The target is a chemotaxis phosphatase CheX-like domain-containing protein from Desulfobulbaceae.

Target sequence: MDEQFRQMIYDTFSEVFETMFFTFLEPIDELPGAAAFSGDDDYIQANIAYHGPESGSFTLCLPRRLARNITMNFLGVDEGEVSEAQMLDTAKETANMAVGSLLGRVDPGGEARLHIPEAHLLDEFSVRELLEQPGVLLFNTDFGSLWVVFSK

Starting minibinder sequence: MKSPEELIEELEEEAERLGRAFPFFLKFFSQNRNGNSERFFEFFIFFFERRIERIEELFEELQ

Here is the predicted structure of the unmutated complex.
Amino acid sequence: MDEQFRQMIYDTFSEVFETMFFTFLEPIDELPGAAAFSGDDDYIQANIAYHGPESGSFTLCLPRRLARNITMNFLGVDEGEVSEAQMLDTAKETANMAVGSLLGRVDPGGEARLHIPEAHLLDEFSVRELLEQPGVLLFNTDFGSLWVVFSK
Amino acid sequence: MKSPEELIEELEEEAERLGRAFPFFLKFFSQNRNGNSERFFEFFIFFFERRIERIEELFEELQ
Repeated sequence: MDEQFRQMIYDTFSEVFETMFFTFLEPIDELPGAAAFSGDDDYIQANIAYHGPESGSFTLCLPRRLARNITMNFLGVDEGEVSEAQMLDTAKETANMAVGSLLGRVDPGGEARLHIPEAHLLDEFSVRELLEQPGVLLFNTDFGSLWVVFSK
Repeated sequence: MKSPEELIEELEEEAERLGRAFPFFLKFFSQNRNGNSERFFEFFIFFFERRIERIEELFEELQ
């Protein structure tokens, strides 16, 4: 992945999370080994693709704590009131906002089209597999690590 | 039961959410003039409706 494009992803996702969810993202430049992630086993995965002059897709993996926090901020509800369905919906809209904002920067002609995002509980979360993907980006948050994977 | 001070603090938080969100949505719409903005507009309306509902609840509780 192009370094300039990687930086745009960092900037765009940080802007969305800080603006919409009051959540600070600290990008991690040097990926840690798999052992650093001690079996946080409830993740939500959101996927969104786009096509046009260039095509691509993004996968966001959010630990449950992070998904709950951004849902609280989005809906303005207390922590105990957040449902799984609401977390899935928020994850989908996060993907839409972040990738849509990114496309606004890299495709100013507006030729690319976003597909409808989807989200689900992740049956199996493999840190090892994610760390091996060339398009992986990792952010620290107060509520766990956000994983973002770009694929062409 | 929340105190009046707690309710006012929550109203201030809602105002901050709106103050941050509205300029972001305007920027997003200006950058995405084509079909990409239609789904985002529905999301923006939903977000705003949720904020307005919350603000109404807080004001009702202050009365």

All structures, and all judgments of whether a change strengthens, weakens or preserves binding, are computed rather than measured.

## Candidate 1

The starting binder, the initial parent sequence, cannot be placed reliably on the target, so its contacts are unknown. Is the target predicted to be bound less tightly after changing phenylalanine 24 to valine in the binder's first helix?

Yes, less tightly. Placement remains uncertain, but valine may be too short for this position.

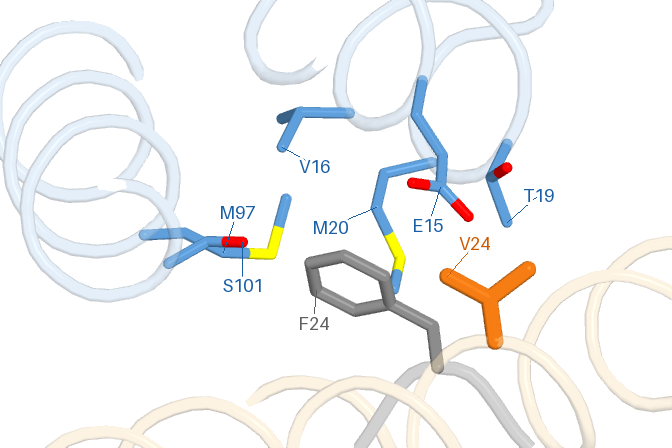
Phenylalanine 24 (gray) to valine (orange), with target residues including Val16 and Met20 in blue. Throughout, dashed lines are the polar contacts of just the one model drawn; a bond that most other predictions lack is treated as absent in the text.

## Candidate 2

At the same position, is the computed effect of phenylalanine 24 to methionine on affinity positive, negative, or null?

Roughly null, so Phe24 stays. There are still no dependable contacts, though a long nonpolar side chain may replace the ring better than valine does.

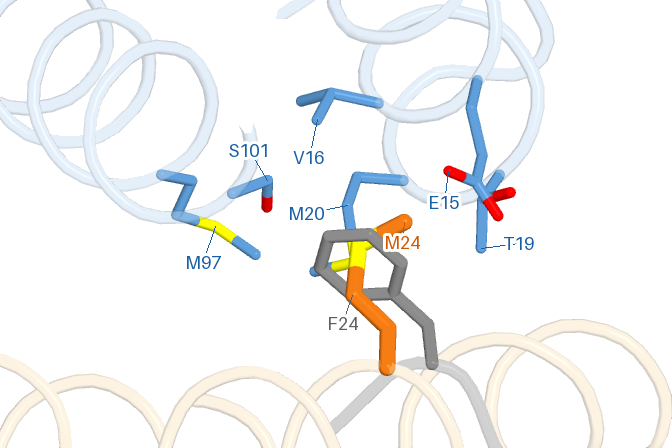
Phenylalanine 24 to methionine, with target Glu15, Val16 and Met20.

## Candidate 3

The binder's Asn34 lies in the loop between its helices, with no known partners. Does changing asparagine 34 to threonine leave the target bound more firmly in the model?

No, about as firmly. The binder's position remains unresolved, and the change is not kept.

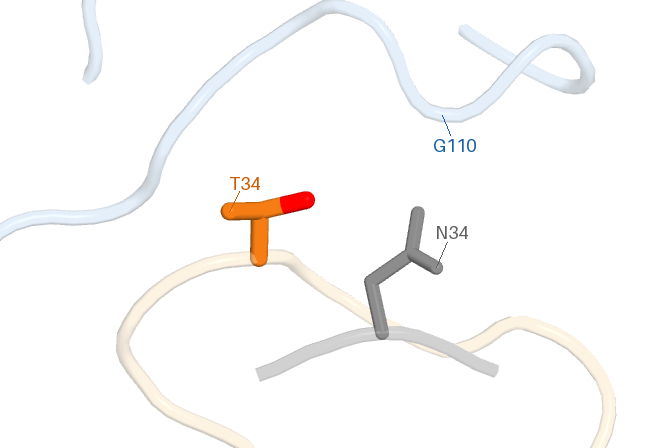
Asparagine 34 to threonine, with target Gly110 and the old binder overlaid on the new pose.

## Candidate 4

Still without contacts as a guide, take phenylalanine 24 to asparagine in the first helix and glycine 35 to leucine in the second. Is predicted binding tightened or loosened?

Loosened, by the look of it, and no clear binding mode emerges. Polarity at position 24 may be unwelcome, but either change could be responsible.

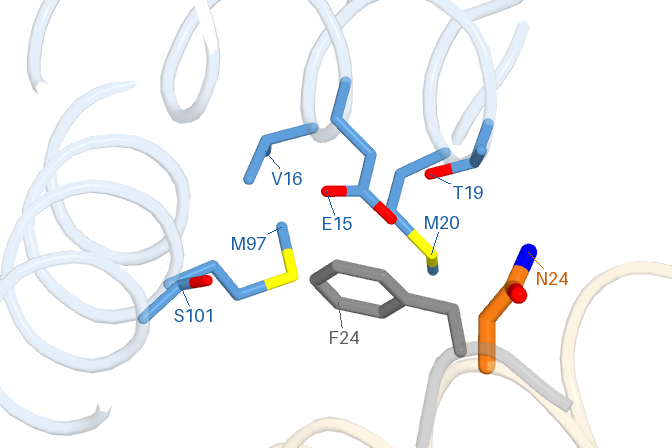
Phenylalanine 24 to asparagine, with target Val16, Thr19 and Met20.

## Candidate 5

The binder's Arg50 sits in the second helix, its partners undetermined. Is the arginine 50 to lysine variant expected to hold the target as well as before?

Yes, about as well. Both residues are positively charged, which may explain the tie, although docking stays uncertain. Arg50 remains.

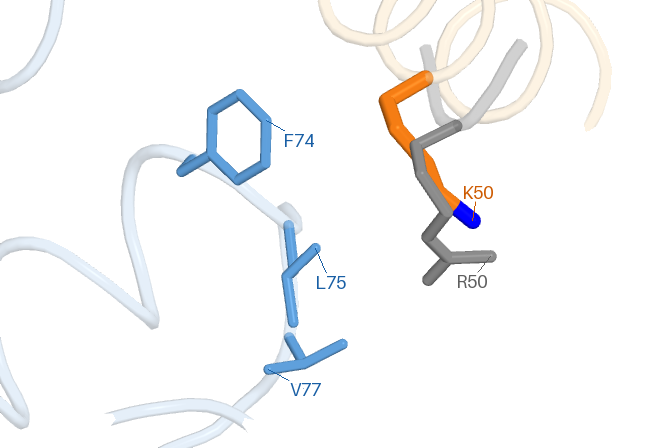
Arginine 50 to lysine, with target Phe74, Leu75 and Val77.

## Candidate 6

The binder's Phe43, also in the second helix, has no established contacts either. Will the modelled target be bound less tightly after changing phenylalanine 43 to serine?

No, more tightly. The binder now takes a well-defined position, with Ser43 hydrogen-bonding to target Glu93 and Asn96 and resting against Met97. A small hydroxyl-bearing residue probably suits this polar spot better than a bulky ring. This becomes the parent sequence.

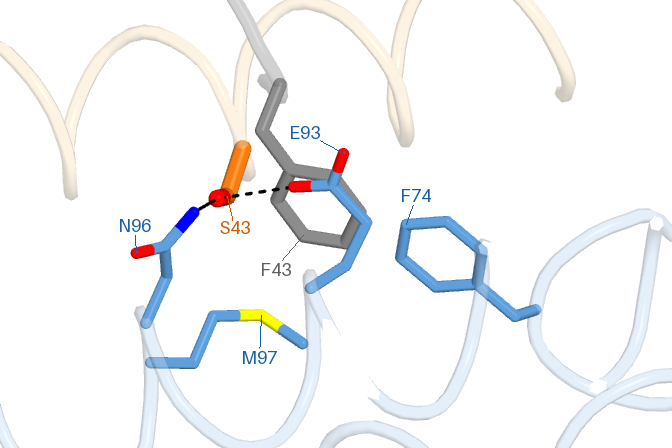
Phenylalanine 43 to serine, with target Glu93, Asn96 and Met97.

## Candidate 7

The binder's Phe24 now lies against Glu15, Val16 and Thr19 on a target helix. Is the predicted effect of phenylalanine 24 to tyrosine on affinity positive, negative, or null?

Strongly negative, and the defined placement is lost. Tyrosine adds only a hydroxyl, which may be crowded or buried without a hydrogen-bond partner.

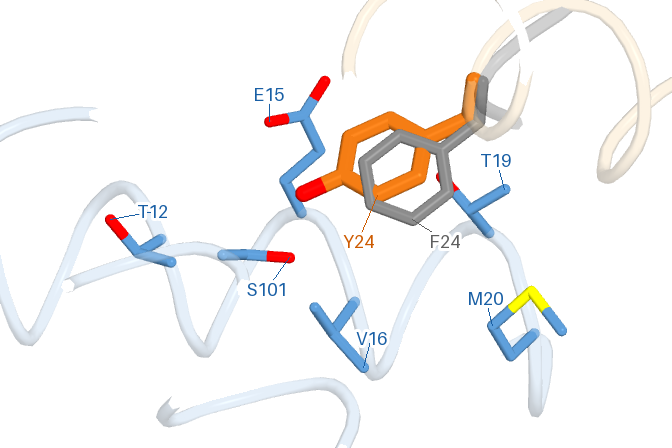
Phenylalanine 24 to tyrosine, overlaid on the earlier pose, with target Glu15, Val16 and Thr19.

## Candidate 8

From the binder's second helix, Phe47 presses against target Met20 and Phe74. Would changing phenylalanine 47 to isoleucine give firmer computed binding than the parent sequence has?

No, less firm, and the complex becomes uncertain. Isoleucine is also hydrophobic, so the ring's size and flat shape probably matter against these nonpolar partners.

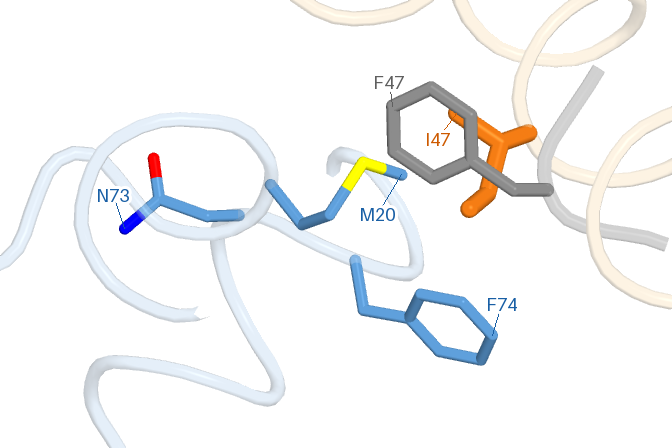
Phenylalanine 47 to isoleucine, with target Met20, Asn73 and Phe74.

## Candidate 9

In the binder's first helix, Arg17 and Arg20 both touch target Phe22, and Arg20 hydrogen-bonds to the backbone of target Glu18. With arginine 17 to asparagine and arginine 20 to glutamine, is modelled binding tightened or loosened?

Loosened, it seems, with no trustworthy placement. Shorter, neutral side chains may cover the target's Phe22 ring poorly, though the two effects cannot be separated.

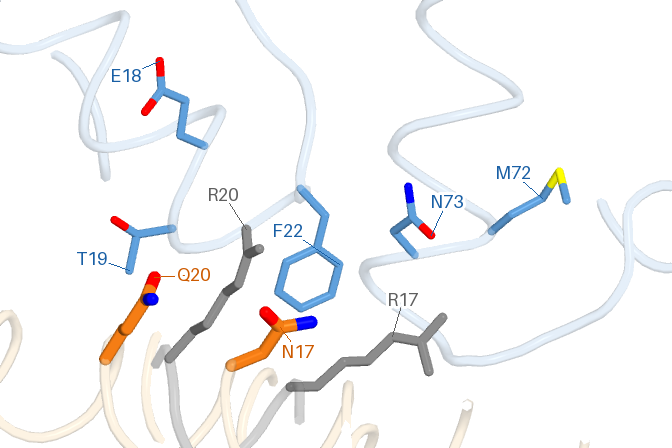
Arginine 17 to asparagine and arginine 20 to glutamine, with target Glu18, Phe22 and Asn73.

## Candidate 10

The binder's Ser43 hydrogen-bonds to target Glu93 and Asn96. Is the serine 43 to histidine variant predicted to hold on as well as before?

No, less well, and it no longer docks convincingly. Histidine can form hydrogen bonds too, so bulk is the likely problem, as with phenylalanine here.

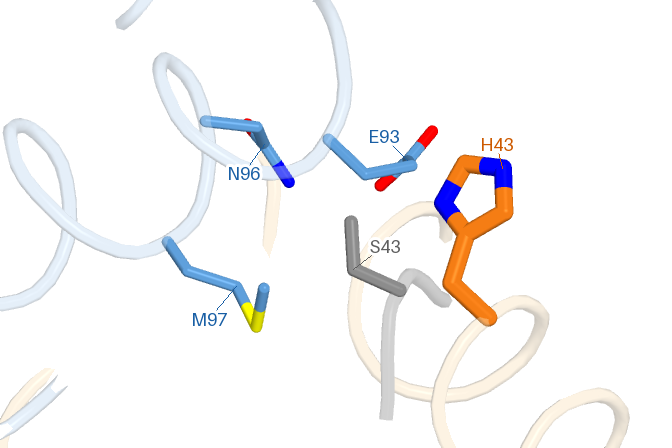
Serine 43 to histidine, with target Glu93, Asn96 and Met97.

## Candidate 11

In the binder's second helix, Gly35 grazes target Gly110, while Phe40 meets target Met97 and Ser101. Should we expect looser binding after changing glycine 35 to alanine and phenylalanine 40 to leucine?

No, the prediction is tighter, and both changes enter the parent sequence. Ala35 has no persistent partner, while Leu40 lies against target Asn96 and Leu114. Binder Phe24 gains target Met20 and binder Asn36 gains target Leu114, although some contacts disappear, including Ser43's hydrogen bond to target Asn96. Alanine may steady the helix and leucine may fit more easily, but neither can be credited alone.

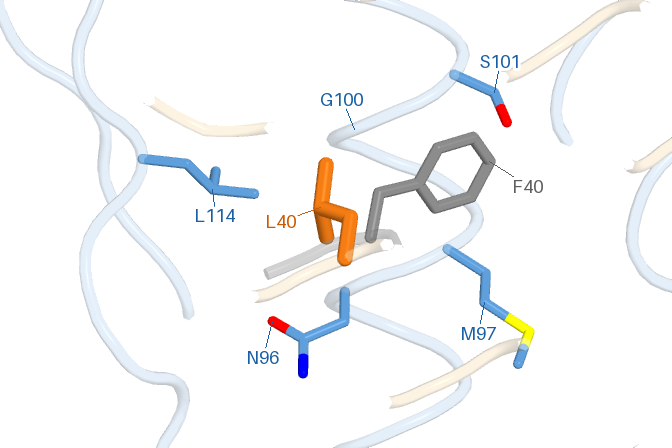
Phenylalanine 40 to leucine, with target Asn96, Met97 and Leu114.

## Candidate 12

The binder's Glu13, in the first helix, has no lasting target contact, whereas its Phe47 meets target Met20 and Phe74. Is the computed effect on affinity of glutamate 13 to arginine plus phenylalanine 47 to tyrosine positive, negative, or null?

Strongly negative, leaving no reliable arrangement. A hydroxyl on that nonpolar patch is a plausible cause, but the charge reversal could contribute.

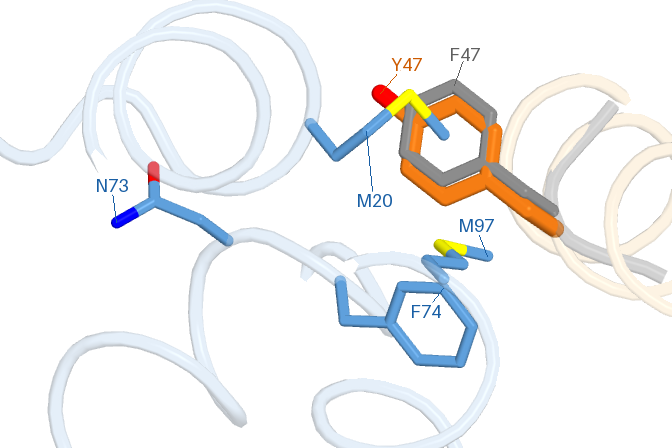
Phenylalanine 47 to tyrosine, overlaid on the earlier pose, with target Met20 and Phe74.

## Candidate 13

Phe25, in the binder's first helix, does not consistently touch the target. Does changing phenylalanine 25 to valine leave the target bound more firmly in the prediction?

Yes, more firmly, and the change is kept. Val25 reaches target Met20, Leu40 trades target Leu114 for Gly100, and Ser43 regains its bond to target Asn96. Binder Lys27 loses a salt bridge to target Glu15. The smaller side chain may let the helices settle better.

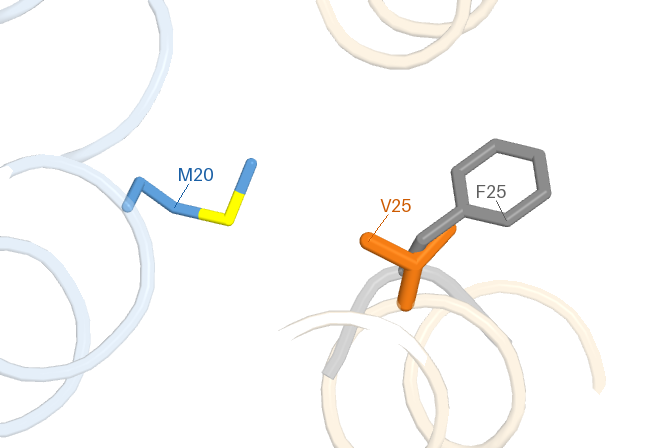
Phenylalanine 25 to valine, with target Met20.

## Candidate 14

The binder's Arg20 leans on target Phe22. With arginine 20 to lysine, is predicted binding tightened or loosened?

Tightened, by the look of it, and lysine joins the parent sequence. Lys20 keeps the positive charge but only brushes target Thr19, so the contacts do not explain the gain.

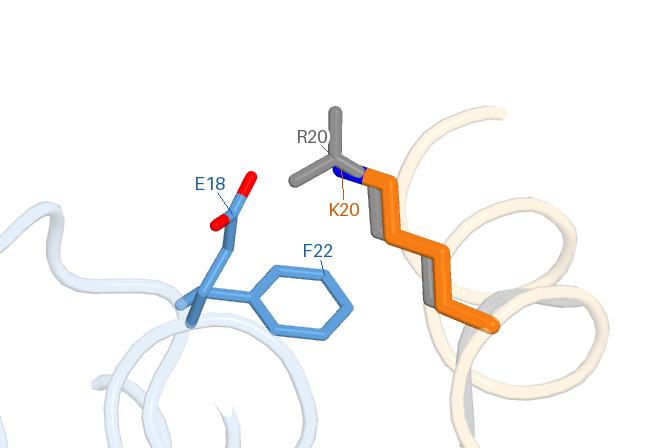
Arginine 20 to lysine, with target Glu18 and Phe22.

## Candidate 15

The binder's Phe47 still covers target Met20 and Phe74. Does the phenylalanine 47 to asparagine variant hold on as well in the model?

No, far less well, and its placement becomes unclear. A small polar amide is probably a poor cover for this hydrophobic surface.

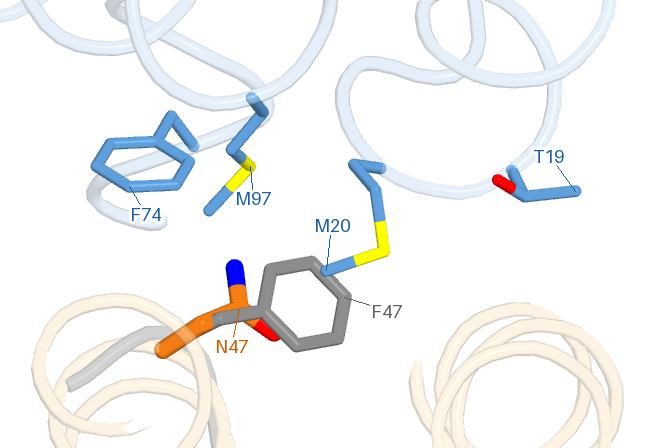
Phenylalanine 47 to asparagine, overlaid on the earlier pose, with target Met20 and Phe74.

## Candidate 16

Next door on the binder, Phe46 rests against target Phe74 and Leu75. Is the target predicted to be bound less tightly after changing phenylalanine 46 to valine?

Yes, much less tightly. Val46 keeps no stable contact with the target, probably because it is too short to reach that nonpolar pair.

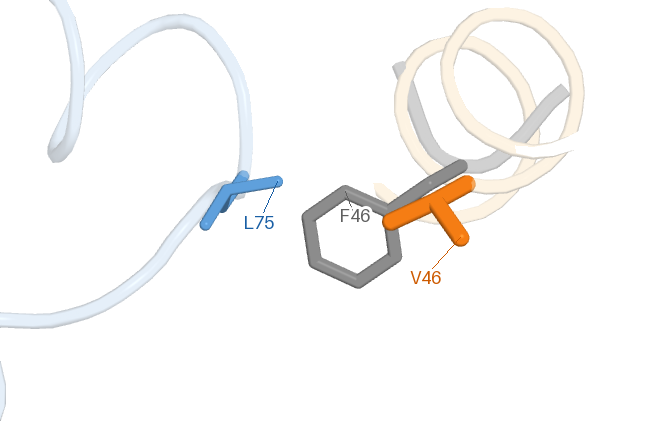
Phenylalanine 46 to valine, with target Leu75 and the old binder overlaid on the new pose.

## Candidate 17

Ala15, in the binder's first helix, has no regular target partner. Is the modelled effect of alanine 15 to isoleucine on affinity positive, negative, or null?

Negative. Ile15 also lacks a partner. Binder Leu40 gains target Met97, but Lys2 loses its salt bridge to target Asp78 and Arg39 loses contact with target Leu114. The added bulk may shift the binder's helices.

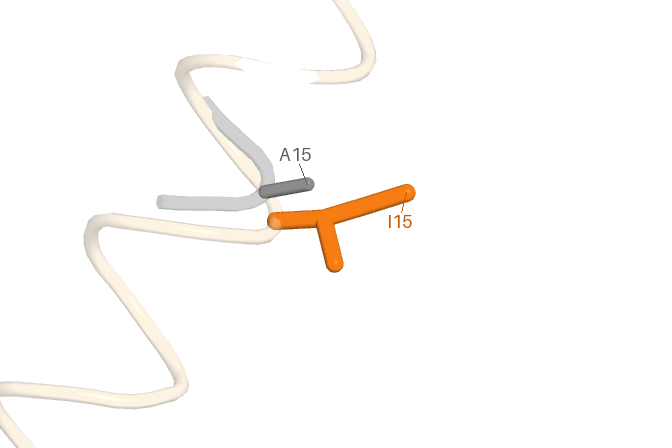
Alanine 15 to isoleucine, with no target residue near enough to draw.

## Candidate 18

Arg39, in the binder's second helix, hydrogen-bonds to target Asn96 and the His115 backbone while lying along Leu114 and Ile116. Would changing arginine 39 to serine give firmer predicted binding than the parent sequence has?

No, far less firm. Ser39 bonds to target Glu93 instead, and binder Lys2, Asn36 and Arg54 lose their respective contacts with target Asp78, Ala112 and Gly76. Arginine's length probably lets it bridge a target helix and loop as serine cannot.

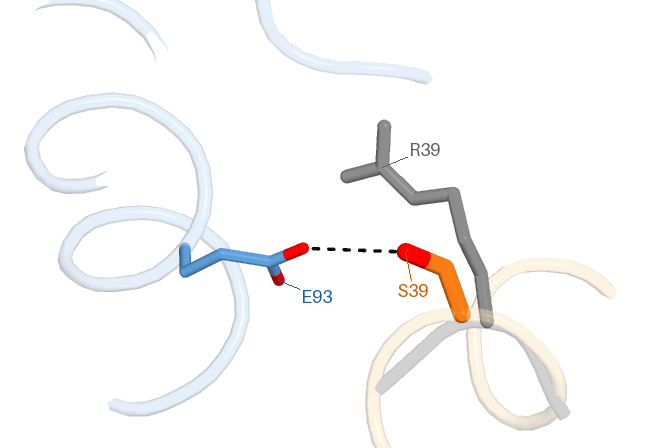
Arginine 39 to serine, with target Glu93 and the old binder overlaid on the new pose.

## What the predictions favor

Candidate 14 is the best design, with a confidently modelled interface and far better predicted binding than the start. It carries Lys20, Val25, Ala35, Leu40 and Ser43.

Final sequence: MKSPEELIEELEEEAERLGKAFPFVLKFFSQNRNANSERLFESFIFFFERRIERIEELFEELQ

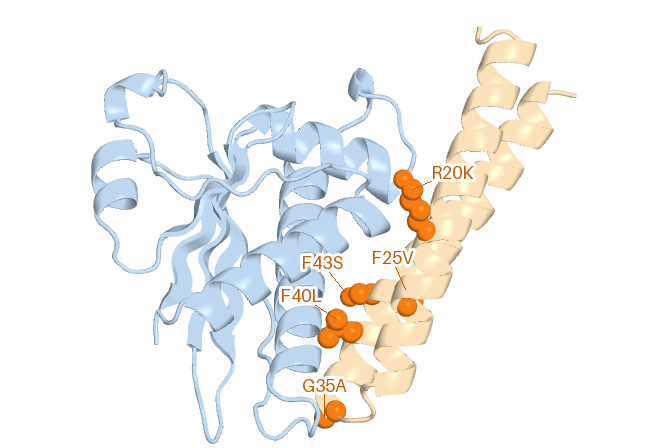
The final complex, with the target pale blue, the binder pale orange and side chains that differ from the start as orange spheres.

The predictions favor large nonpolar side chains at binder positions 24, 46 and 47, where phenylalanines together cover target Val16, Met20, Phe74 and Leu75. Around target Glu93 and Asn96, they favor a small polar serine at binder position 43 and a long arginine at 39 that also reaches the neighboring loop.

Aromatic rings are not preferred everywhere: valine does better at binder position 25, as does leucine at 40 when paired with alanine at 35. Lysine is favored at 20, for unclear reasons. On these predictions, a binder should avoid bulk at 15 and 43, a short side chain at 39 or 46, and smaller branched or more polar replacements at 24 and 47.